# Designing a minibinder for a PqqD family protein

The starting design is a 90-residue minibinder that lays a strand along an edge strand of its target, a PqqD family protein from Eubacteriales. All structures and binding effects here come from computation, not experiment.

Target: MKVKSGLMLREIAGEWVVVPLGARVVELNGIITLTESGAFLWRLLEKGAEENELTAALLKEYDIDEATARSDIGRFLDTIRQNSLCEAEVAKEAGEVK

Starting design: GNALSISQLVDMNIYKPPREELEAILEEEEEEEEEEEEDEEETEEERERRKSLKIFRKFIKILKKRNGGTPFTDEFVHRLLEVWDEYVSQ

Predicted structure:
């Protein structure tokens, strides 16, 4: 999963905020705030990351158990999908199959 | 040790104005734009940027009014608009 361009992450007055730019202003019609760990995951999604990669990164960076990490990440990604904040296609490397 | 550990909650909050108020903003902006005198130096891109800023400012004011507290303090709103303006100026 990779989040859409035109969604700028900034720390504003102690809050992590995703700020819509250009056409995203009308598309989003809103403001998004993230927890510190949410912002950490958002930065990974700006480059593109799979759910297992996000889980591994969260466990390495924060002192939480795997079940909690997977649950939180699952909900985070579902929210991103439901609000159309990610690119429509998942990049898959073309490789030999079989 | 305890099974409960101090954990960082991954969370996202999305603040949107009500659809009715958003539609009113968009309609108001179209009316204002039709009544505005054209600036002979303003390009189509500059016009769209100015329009987007006006829309953004208006819906932030609605969110501040409706959310009355965290995160929409006066400081937060002021800084948010500064960040938006700095980006557009680049």
């Amino acid at each position: 999963m990779k989040v859409k361009s035109g969604l700028m992450l900034r720390e504003i007055a102690g809050e992590w905020v995703v700020v819509p730019l250009g056409a995203r202003v009308v598309e989003l019609n809103g403001i998004i705030t993230l927890t510190e760990s949410g912002a950490f995951l958002w930065r990974l999604l700006e480059k593109g990351a799979e759910e297992n990669e996000l889980t591994a990164a969260l466990l390495k960076e924060y002192d939480i158990d795997e079940a909690t990490a997977r649950s939180d990440i699952g909900r985070f990604l579902d929210t991103i999908r439901q609000n159309s904040l990610c690119e429509a296609e998942v990049a898959k490397e073309a490789g030999e199959v079989k | 040790g305890n099974a409960l550990s101090i954990s960082q909650l991954v969370d996202m909050n999305i603040y949107k104005p009500p659809r009715e108020e958003l539609e009113a903003i968009l309609e108001e902006e179209e009316e204002e734009e039709e009544e505005e005198e054209e600036d002979e130096e303003e390009t189509e891109e500059e016009r769209e940027r100015r329009k987007s800023l006006k829309i953004f400012r208006k819906f932030i004011k609605i969110l501040k009014k409706r959310n009355g507290g965290t995160p929409f303090t006066d400081e937060f709103v002021h800084r948010l608009l500064e960040v938006w303006d700095e980006y557009v100026s680049q």

The binder's strand, residues 12 to 15, pairs with the target around Ile31 and Thr33, and the loop before it rests against the target's helices. The binder's second and third helices cover a hydrophobic patch formed by target Ile12, Val19, Val25 and Ile31. Each variant is compared with the parent, the best design so far. Edits always name binder residues.

1. Arg19, in the binder's first helix, has no steady target contact. Does R19E help or hurt predicted binding? Neither. Glu19 also makes no steady contact, which probably explains why reversing the charge matters so little. The parent stays.

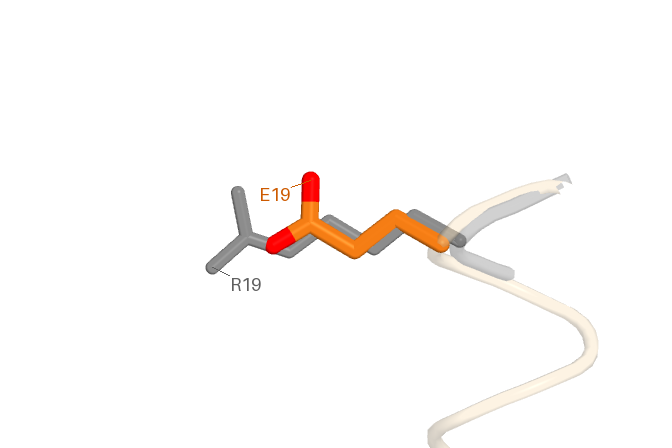
R19E, with no target residue near enough to draw; close-ups show old side chains in gray, new ones in orange and target residues in blue. These views use one predicted model apiece and draw its polar contacts as dashes; only those that persist from model to model count as bonds in the text.

2. Binder Ser5 grazes target Asp63, and binder Val83 packs on target Arg10 and Ile12. Does the S5P, V83L variant gain or lose affinity? Predicted affinity is about unchanged. Pro5 has no steady contact, while the longer Leu83 also reaches target Met8, apparently to little effect. Neither edit is kept.

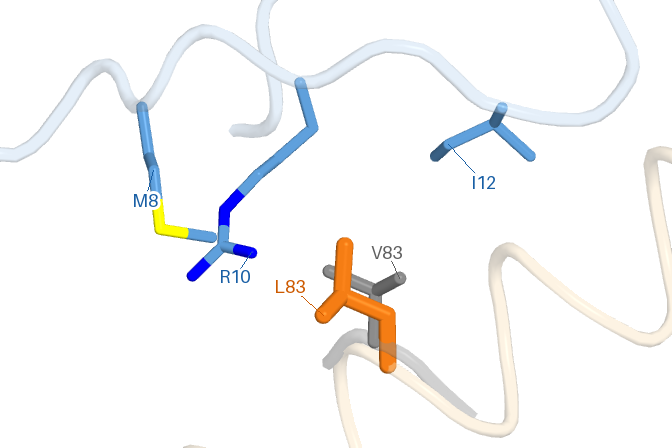
V83L beside target Met8, Arg10 and Ile12.

3. Arg79, in the binder's third helix, only brushes target Ile12 and Ala13. How would a binder carrying R79E fare? Likely on par with the parent. Glu79 packs on target Ala13 and hydrogen-bonds to its backbone, but such a bond may barely repay the cost of displacing water. The parent stays.

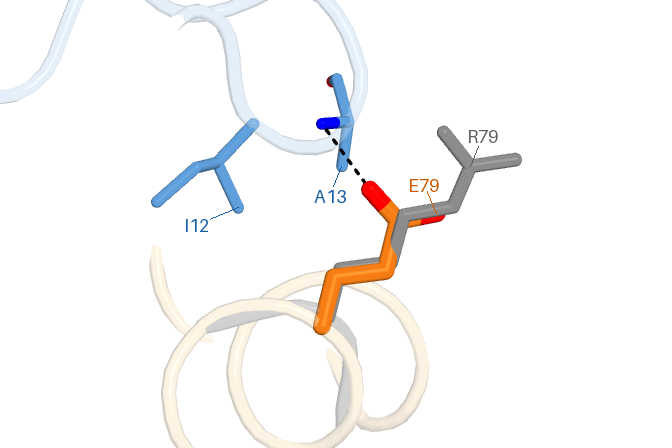
R79E beside target Ile12 and Ala13.

4. Binder Ile6 has no steady contact, Leu80 packs on target Ile12, Val19 and Ile31, and Trp84 on target Val19, Leu21 and Val25. Would passing over I6R, L80Y and W84V mean missing a better binder? No, predicted binding is about the same. Arg6 finds no partner, Tyr80 adds target Val17, and Val84 only grazes target Val19. Added bulk at one position may offset lost bulk at the other. None is kept.

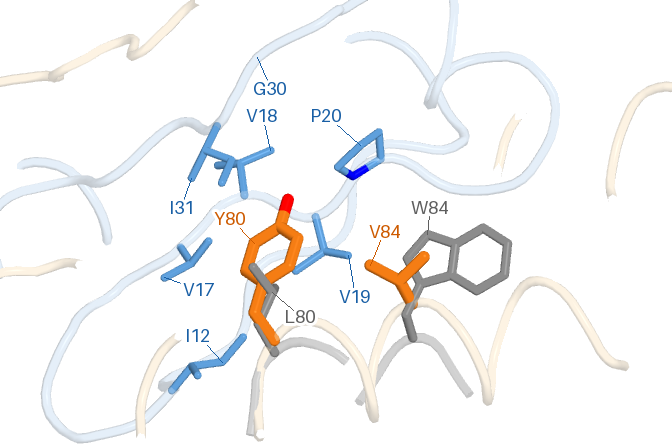
L80Y and W84V among target residues including Ile12, Val17, Val19 and Ile31.

5. Binder Asp11 hydrogen-bonds to target Thr35 through its backbone. Where does D11T stand in predicted binding? Level with the parent, which stays. Thr11 keeps those bonds, as backbone bonding needs no particular side chain, and binder Asn13 adds a hydrogen bond to target Thr33 without evident benefit.

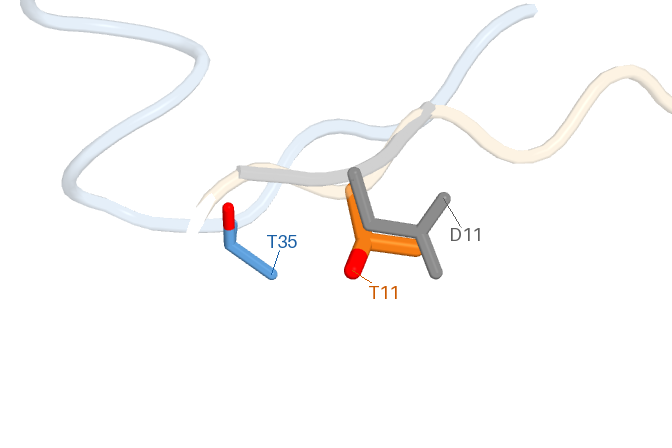
D11T beside target Thr35.

6. Binder Met12 sits among target Ile32, Leu34, Phe76, Thr79 and Ile80. Binder Lys16 lightly touches target residues 28 to 30 and Asn83, while Leu80 lies on the hydrophobic patch. Do M12F, K16T and L80Y together help or hurt? They hurt predicted binding and are discarded. Phe12 trades target Ile80 for Leu85, and binder Val10 loses target Leu58. Thr16 bonds to the backbone of target Asn29, and Tyr80 again adds target Val17. A rigid ring may fit the pocket less well than flexible methionine, though no edit is isolated.

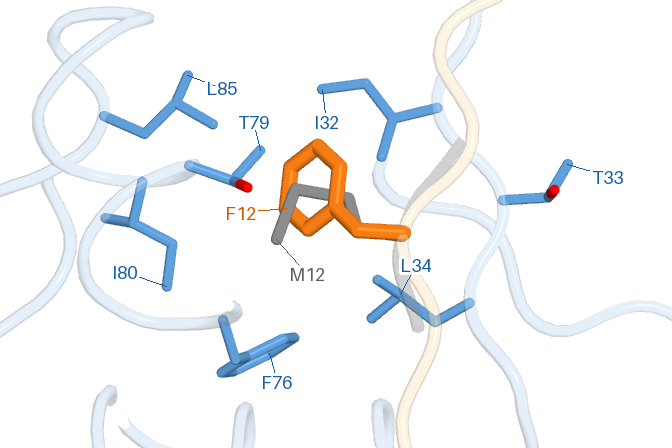
M12F among target residues including Ile32, Leu34, Phe76, Ile80 and Leu85.

7. Gln8, in the binder's leading loop, packs on target Tyr62. Does Q8E gain or lose affinity? Neither, by prediction. Glu8 has no steady target contact, suggesting that the glutamine's packing is worth little. The parent stays.

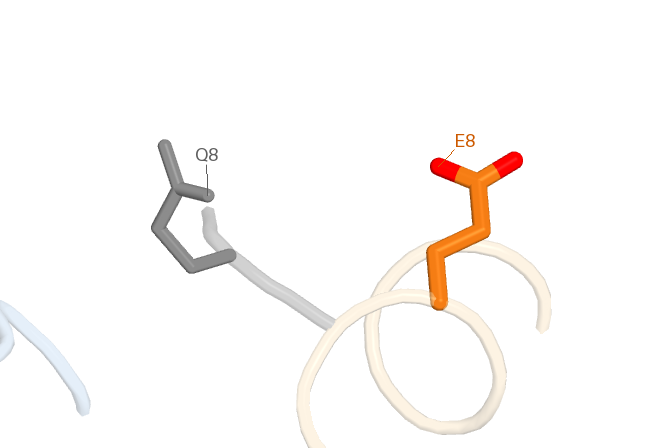
Q8E, with the old binder laid onto the new pose and no target residue near enough to draw.

8. Pro17, just past the binder's strand, grazes target Asn29. How would a binder carrying P17L fare? Likely better than the parent. Leu17 forms a backbone-to-backbone hydrogen bond with target Asn29, while binder Lys16 gains a bond to target Asn83 and binder Leu22 packs on target Val26. Proline lacks a backbone NH and restricts the chain, so replacing it plausibly lets this segment settle against the target. This variant becomes the parent.

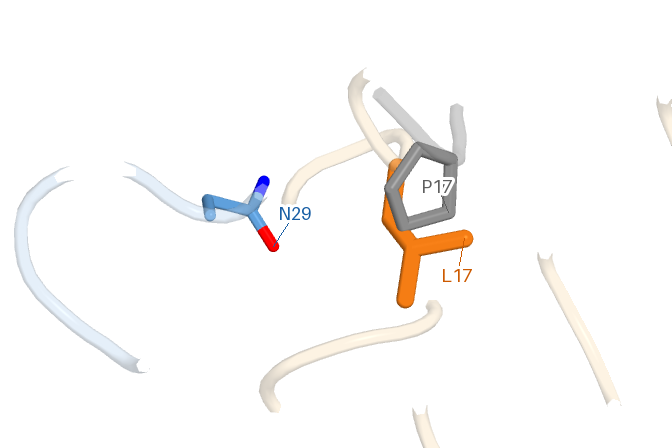
P17L beside target Asn29.

9. Binder Leu22 packs on target Val26 and Asn29, and binder Phe76 on target Ile12, Ala13, Glu15 and Val17. Would dropping L22V and F76N mean missing a better binder? No, predicted binding declines, so the parent stays. Val22 loses target Val26, Asn76 barely reaches target Ile12 and Ala13, and binder Pro71 and Glu75 lose their contacts. A small polar residue probably covers this largely nonpolar surface poorly, although either edit could contribute.

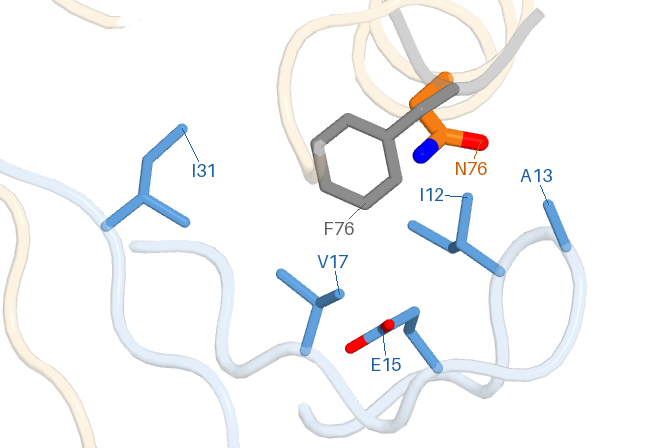
F76N beside target Ile12, Ala13, Glu15, Val17 and Ile31.

10. Binder Leu9 packs on target Ile64 and bonds through its backbone to target Thr35 and Ser37. Binder Tyr87 packs on target Met8 and Leu21. Where does the L9F, Y87W variant stand? Ahead in predicted binding, so it becomes the parent. Phe9 packs on target Ser37, Tyr62 and Ile64, and the backbones of Phe9 and Val10 bond to target Asp72. Trp87 lies on target Leu21 and Gly22. Larger rings may cover both ends of the site better, even though Leu17 loses its backbone-to-backbone bond. The two edits' shares cannot be separated.

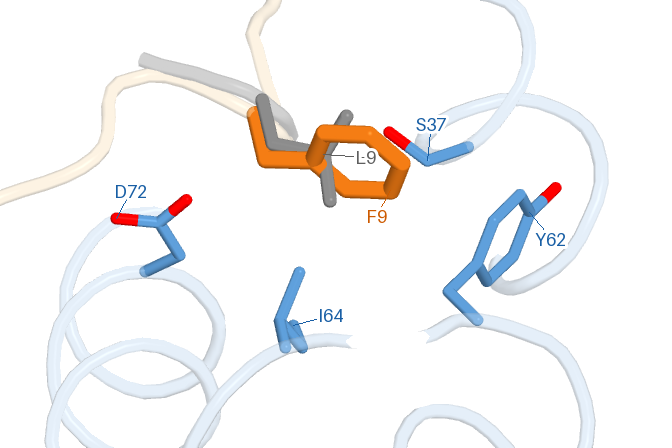
L9F beside target Ser37, Tyr62, Ile64 and Asp72.

11. Binder Tyr15 pairs with the backbone of target Ile31 and packs on target Thr33. Binder Lys16 packs on target Asn29 and bonds to target Asn83, while Arg19 has no steady contact. Do Y15A, K16D and R19M help or hurt? They hurt predicted binding greatly and are discarded. No reliable bound arrangement emerges, so new contacts cannot be read. Since position 19 tolerates glutamate, suspicion falls on removing the ring at 15 or placing a short acid at 16.

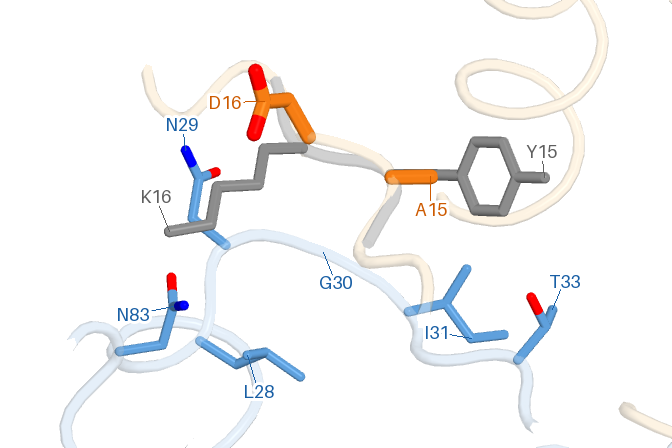
Y15A and K16D beside target residues including Asn29, Ile31, Thr33 and Asn83.

12. Binder Val10 packs on target Leu41, Leu58, Asp72 and Phe76. Binder Asn13 pairs with the backbone of target Thr33, and Leu22 touches target Asn29. Does the V10A, N13Q, L22R variant gain or lose affinity? It loses predicted affinity, and the parent stays. Gln13 and Arg22 keep their predecessors' contacts, but Ala10 no longer reaches target Leu58 or Phe76, and binder Phe59 loses target Gly30 and Ile31. An underfilled pocket at position 10 is a plausible cause, though it is not tested alone.

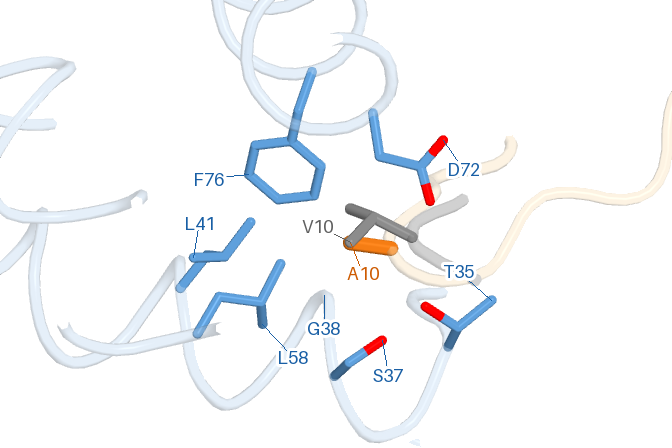
V10A among target residues including Ser37, Leu41, Leu58, Asp72 and Phe76.

13. Binder Trp84 bonds to the backbone of target Pro20 and packs on that residue and on target Leu21, Gly22 and Val25. How would a binder carrying W84Y fare? Likely far better, and it becomes the parent. Tyr84 packs on target Val19, Leu21 and Val25 and bonds to the backbone of target Gly22, while binder Phe56 regains target Val19 and Pro20. The slimmer ring seems to leave room for Phe56 while still covering the patch, which the much smaller Val84 in variant 4 scarcely reaches.

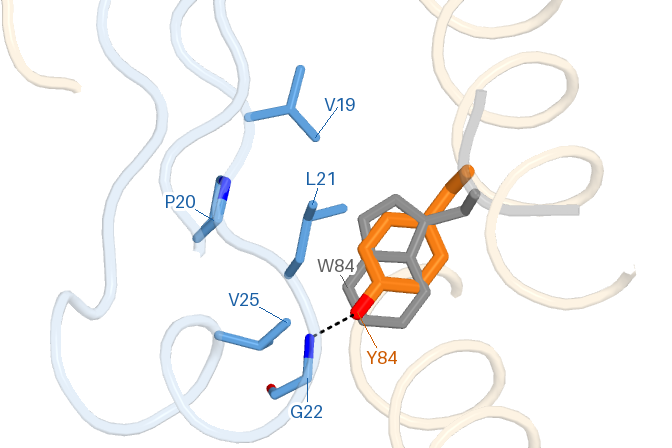
W84Y beside target Val19, Pro20, Leu21, Gly22 and Val25.

14. Binder Tyr15 still pairs with target Ile31 and packs on target Thr33. Would leaving out Y15F mean missing a better binder? No, it is predicted to bind about the same. Phe15 keeps both interactions, so the hydroxyl appears dispensable. The parent stays.

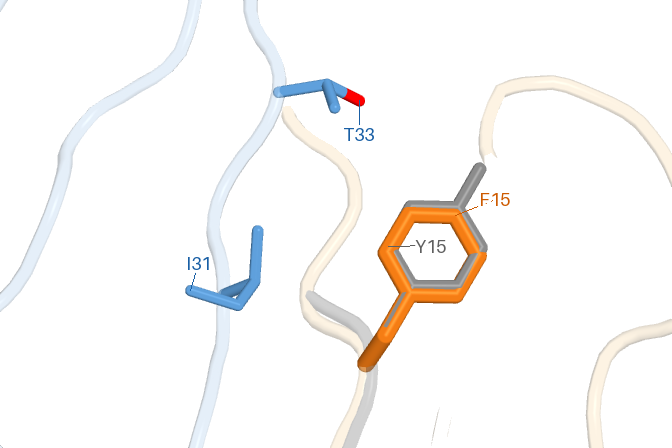
Y15F beside target Ile31 and Thr33.

15. Binder Leu4 has no steady contact, Lys16 touches target Asn29 and bonds to target Asn83, and Phe59 packs on target Asn29, Gly30 and Ile31. Where does the L4F, K16R, F59Q variant stand? Ahead in predicted binding, and it becomes the parent. Phe4 has no steady contact either. Arg16 bonds to target Asn83 and the backbone of target Leu28, while Gln59 bonds to target Asn29 and the backbone of target Val25. Binder Leu17 regains its backbone pairing, though Ile60 and Leu63 lose target Ile31. Long hydrogen-bonding side chains probably suit this polar rim, but no single edit can take the credit.

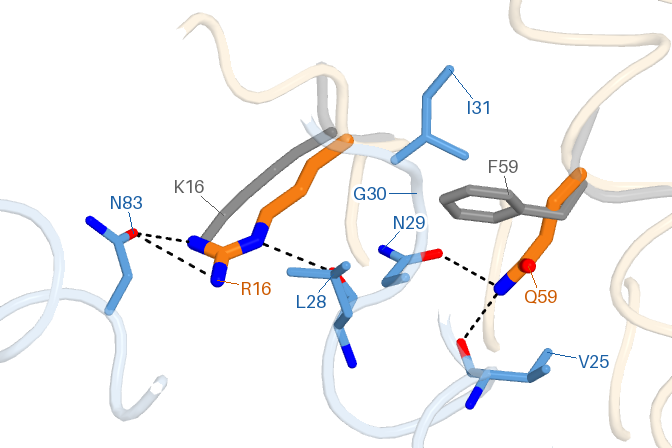
K16R and F59Q beside target residues including Val25, Leu28, Asn29 and Asn83.

16. Binder Asn13 meets target Thr33 backbone to backbone. Does N13R help or hurt predicted binding? Neither. Arg13 keeps the pairing and adds no contact, so the side chain seems to matter little here. The parent stays.

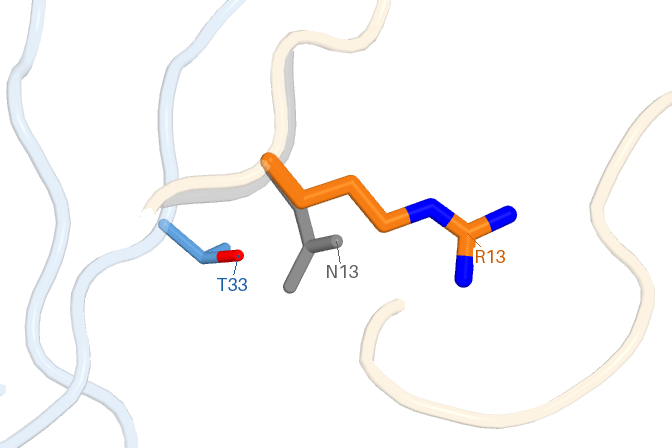
N13R beside target Thr33.

17. Binder Val10 packs on target Leu41, Leu58, Asp72 and Phe76, and its backbone bonds to target Asp72 and Arg75. Does V10L gain or lose affinity? Predicted affinity is about unchanged, and the parent stays. Leu10 adds target Ser37 and Ile73 but gives up Leu58 and those backbone bonds, and binder Phe9 loses its bond to target Asp72. The extra bulk may gain about as much as it disturbs.

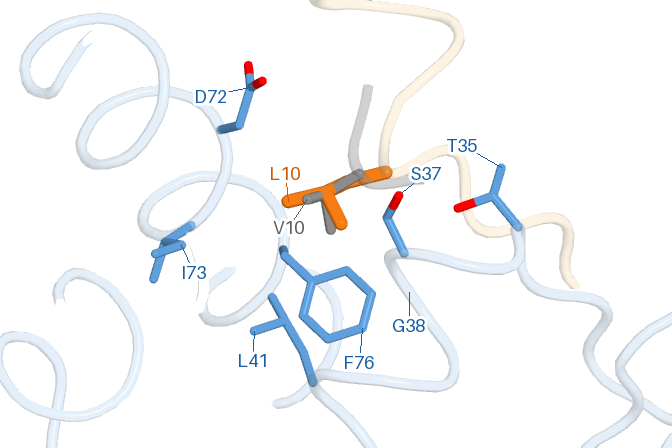
V10L among target residues including Ser37, Leu41, Asp72, Ile73 and Phe76.

18. Binder Gln8 now only brushes target Asp72 and Arg75. How would a binder carrying Q8Y fare? Likely on par with the parent, which stays. Tyr8 packs on target Ser37, Leu58, Tyr62, Ile64 and Asp72, also bonding to the last, and binder Asp11 forms a salt bridge with target Arg75. However, binder Phe9 loses target Ile64 and Val10 loses target Leu58, so the ring may largely be taking over surface its neighbours already cover.

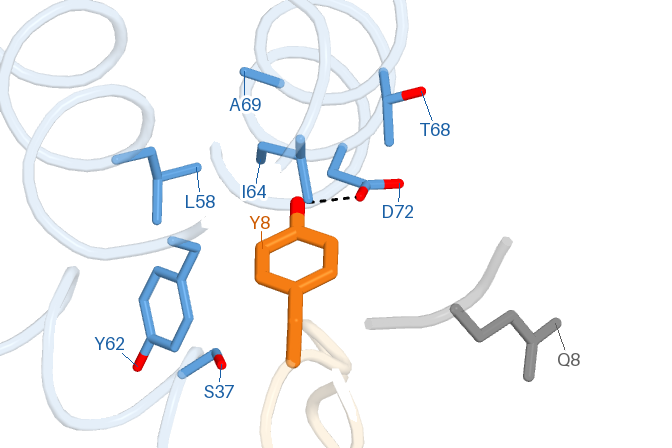
Q8Y beside target residues including Leu58, Tyr62, Ile64 and Asp72, with the old binder laid onto the new pose.

The best design is variant 15, which carries L4F, L9F, K16R, P17L, F59Q, W84Y and Y87W. Its modelled interface is confident, and it is predicted to bind far better than the starting design.

Final design: GNAFSISQFVDMNIYRLPREELEAILEEEEEEEEEEEEDEEETEEERERRKSLKIFRKQIKILKKRNGGTPFTDEFVHRLLEVYDEWVSQ

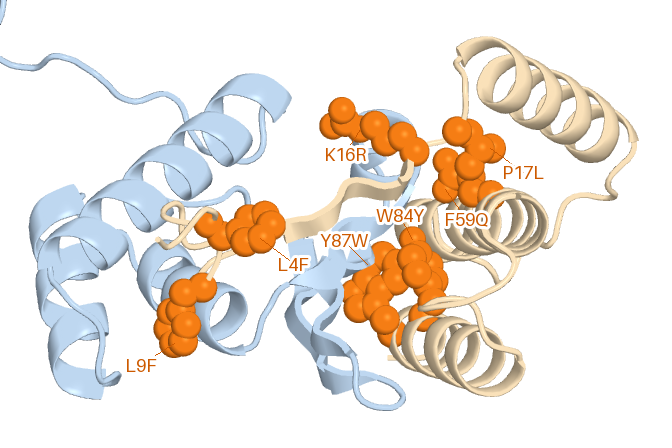
The final complex, with the target in pale blue, the binder in pale orange and side chains that differ from the start as orange spheres.

For this target, the predictions favor a binder backbone that bonds to target Thr35, Thr33, Ile31 and Asn29, with no proline at binder position 17. Along that stretch they favor valine or leucine at 10 against target Leu41 and Phe76, methionine at 12 against target Ile32 and Leu34, and an aromatic ring at 15. Binder positions 8, 11, 13, 19 and 79 tolerate the single substitutions tried.

On the hydrophobic patch, the clearest predicted preference is tyrosine over tryptophan at binder position 84, alongside Phe56, Phe76 and Leu80. Aromatic Phe9 and Trp87 are favored at the ends of the site, and hydrogen-bonding Arg16 and Gln59 at the rim around target Asn29, though these are supported only in combination.

The edits to avoid also come from combined variants, so they are suspects only: shrinking binder positions 10, 15 or 76, putting a ring at 12, shortening 16 to threonine or aspartate, and replacing Leu22 with valine or arginine. Extra contacts alone often leave predicted binding unchanged, so the predictions favor side chains that fit the target without crowding their neighbours.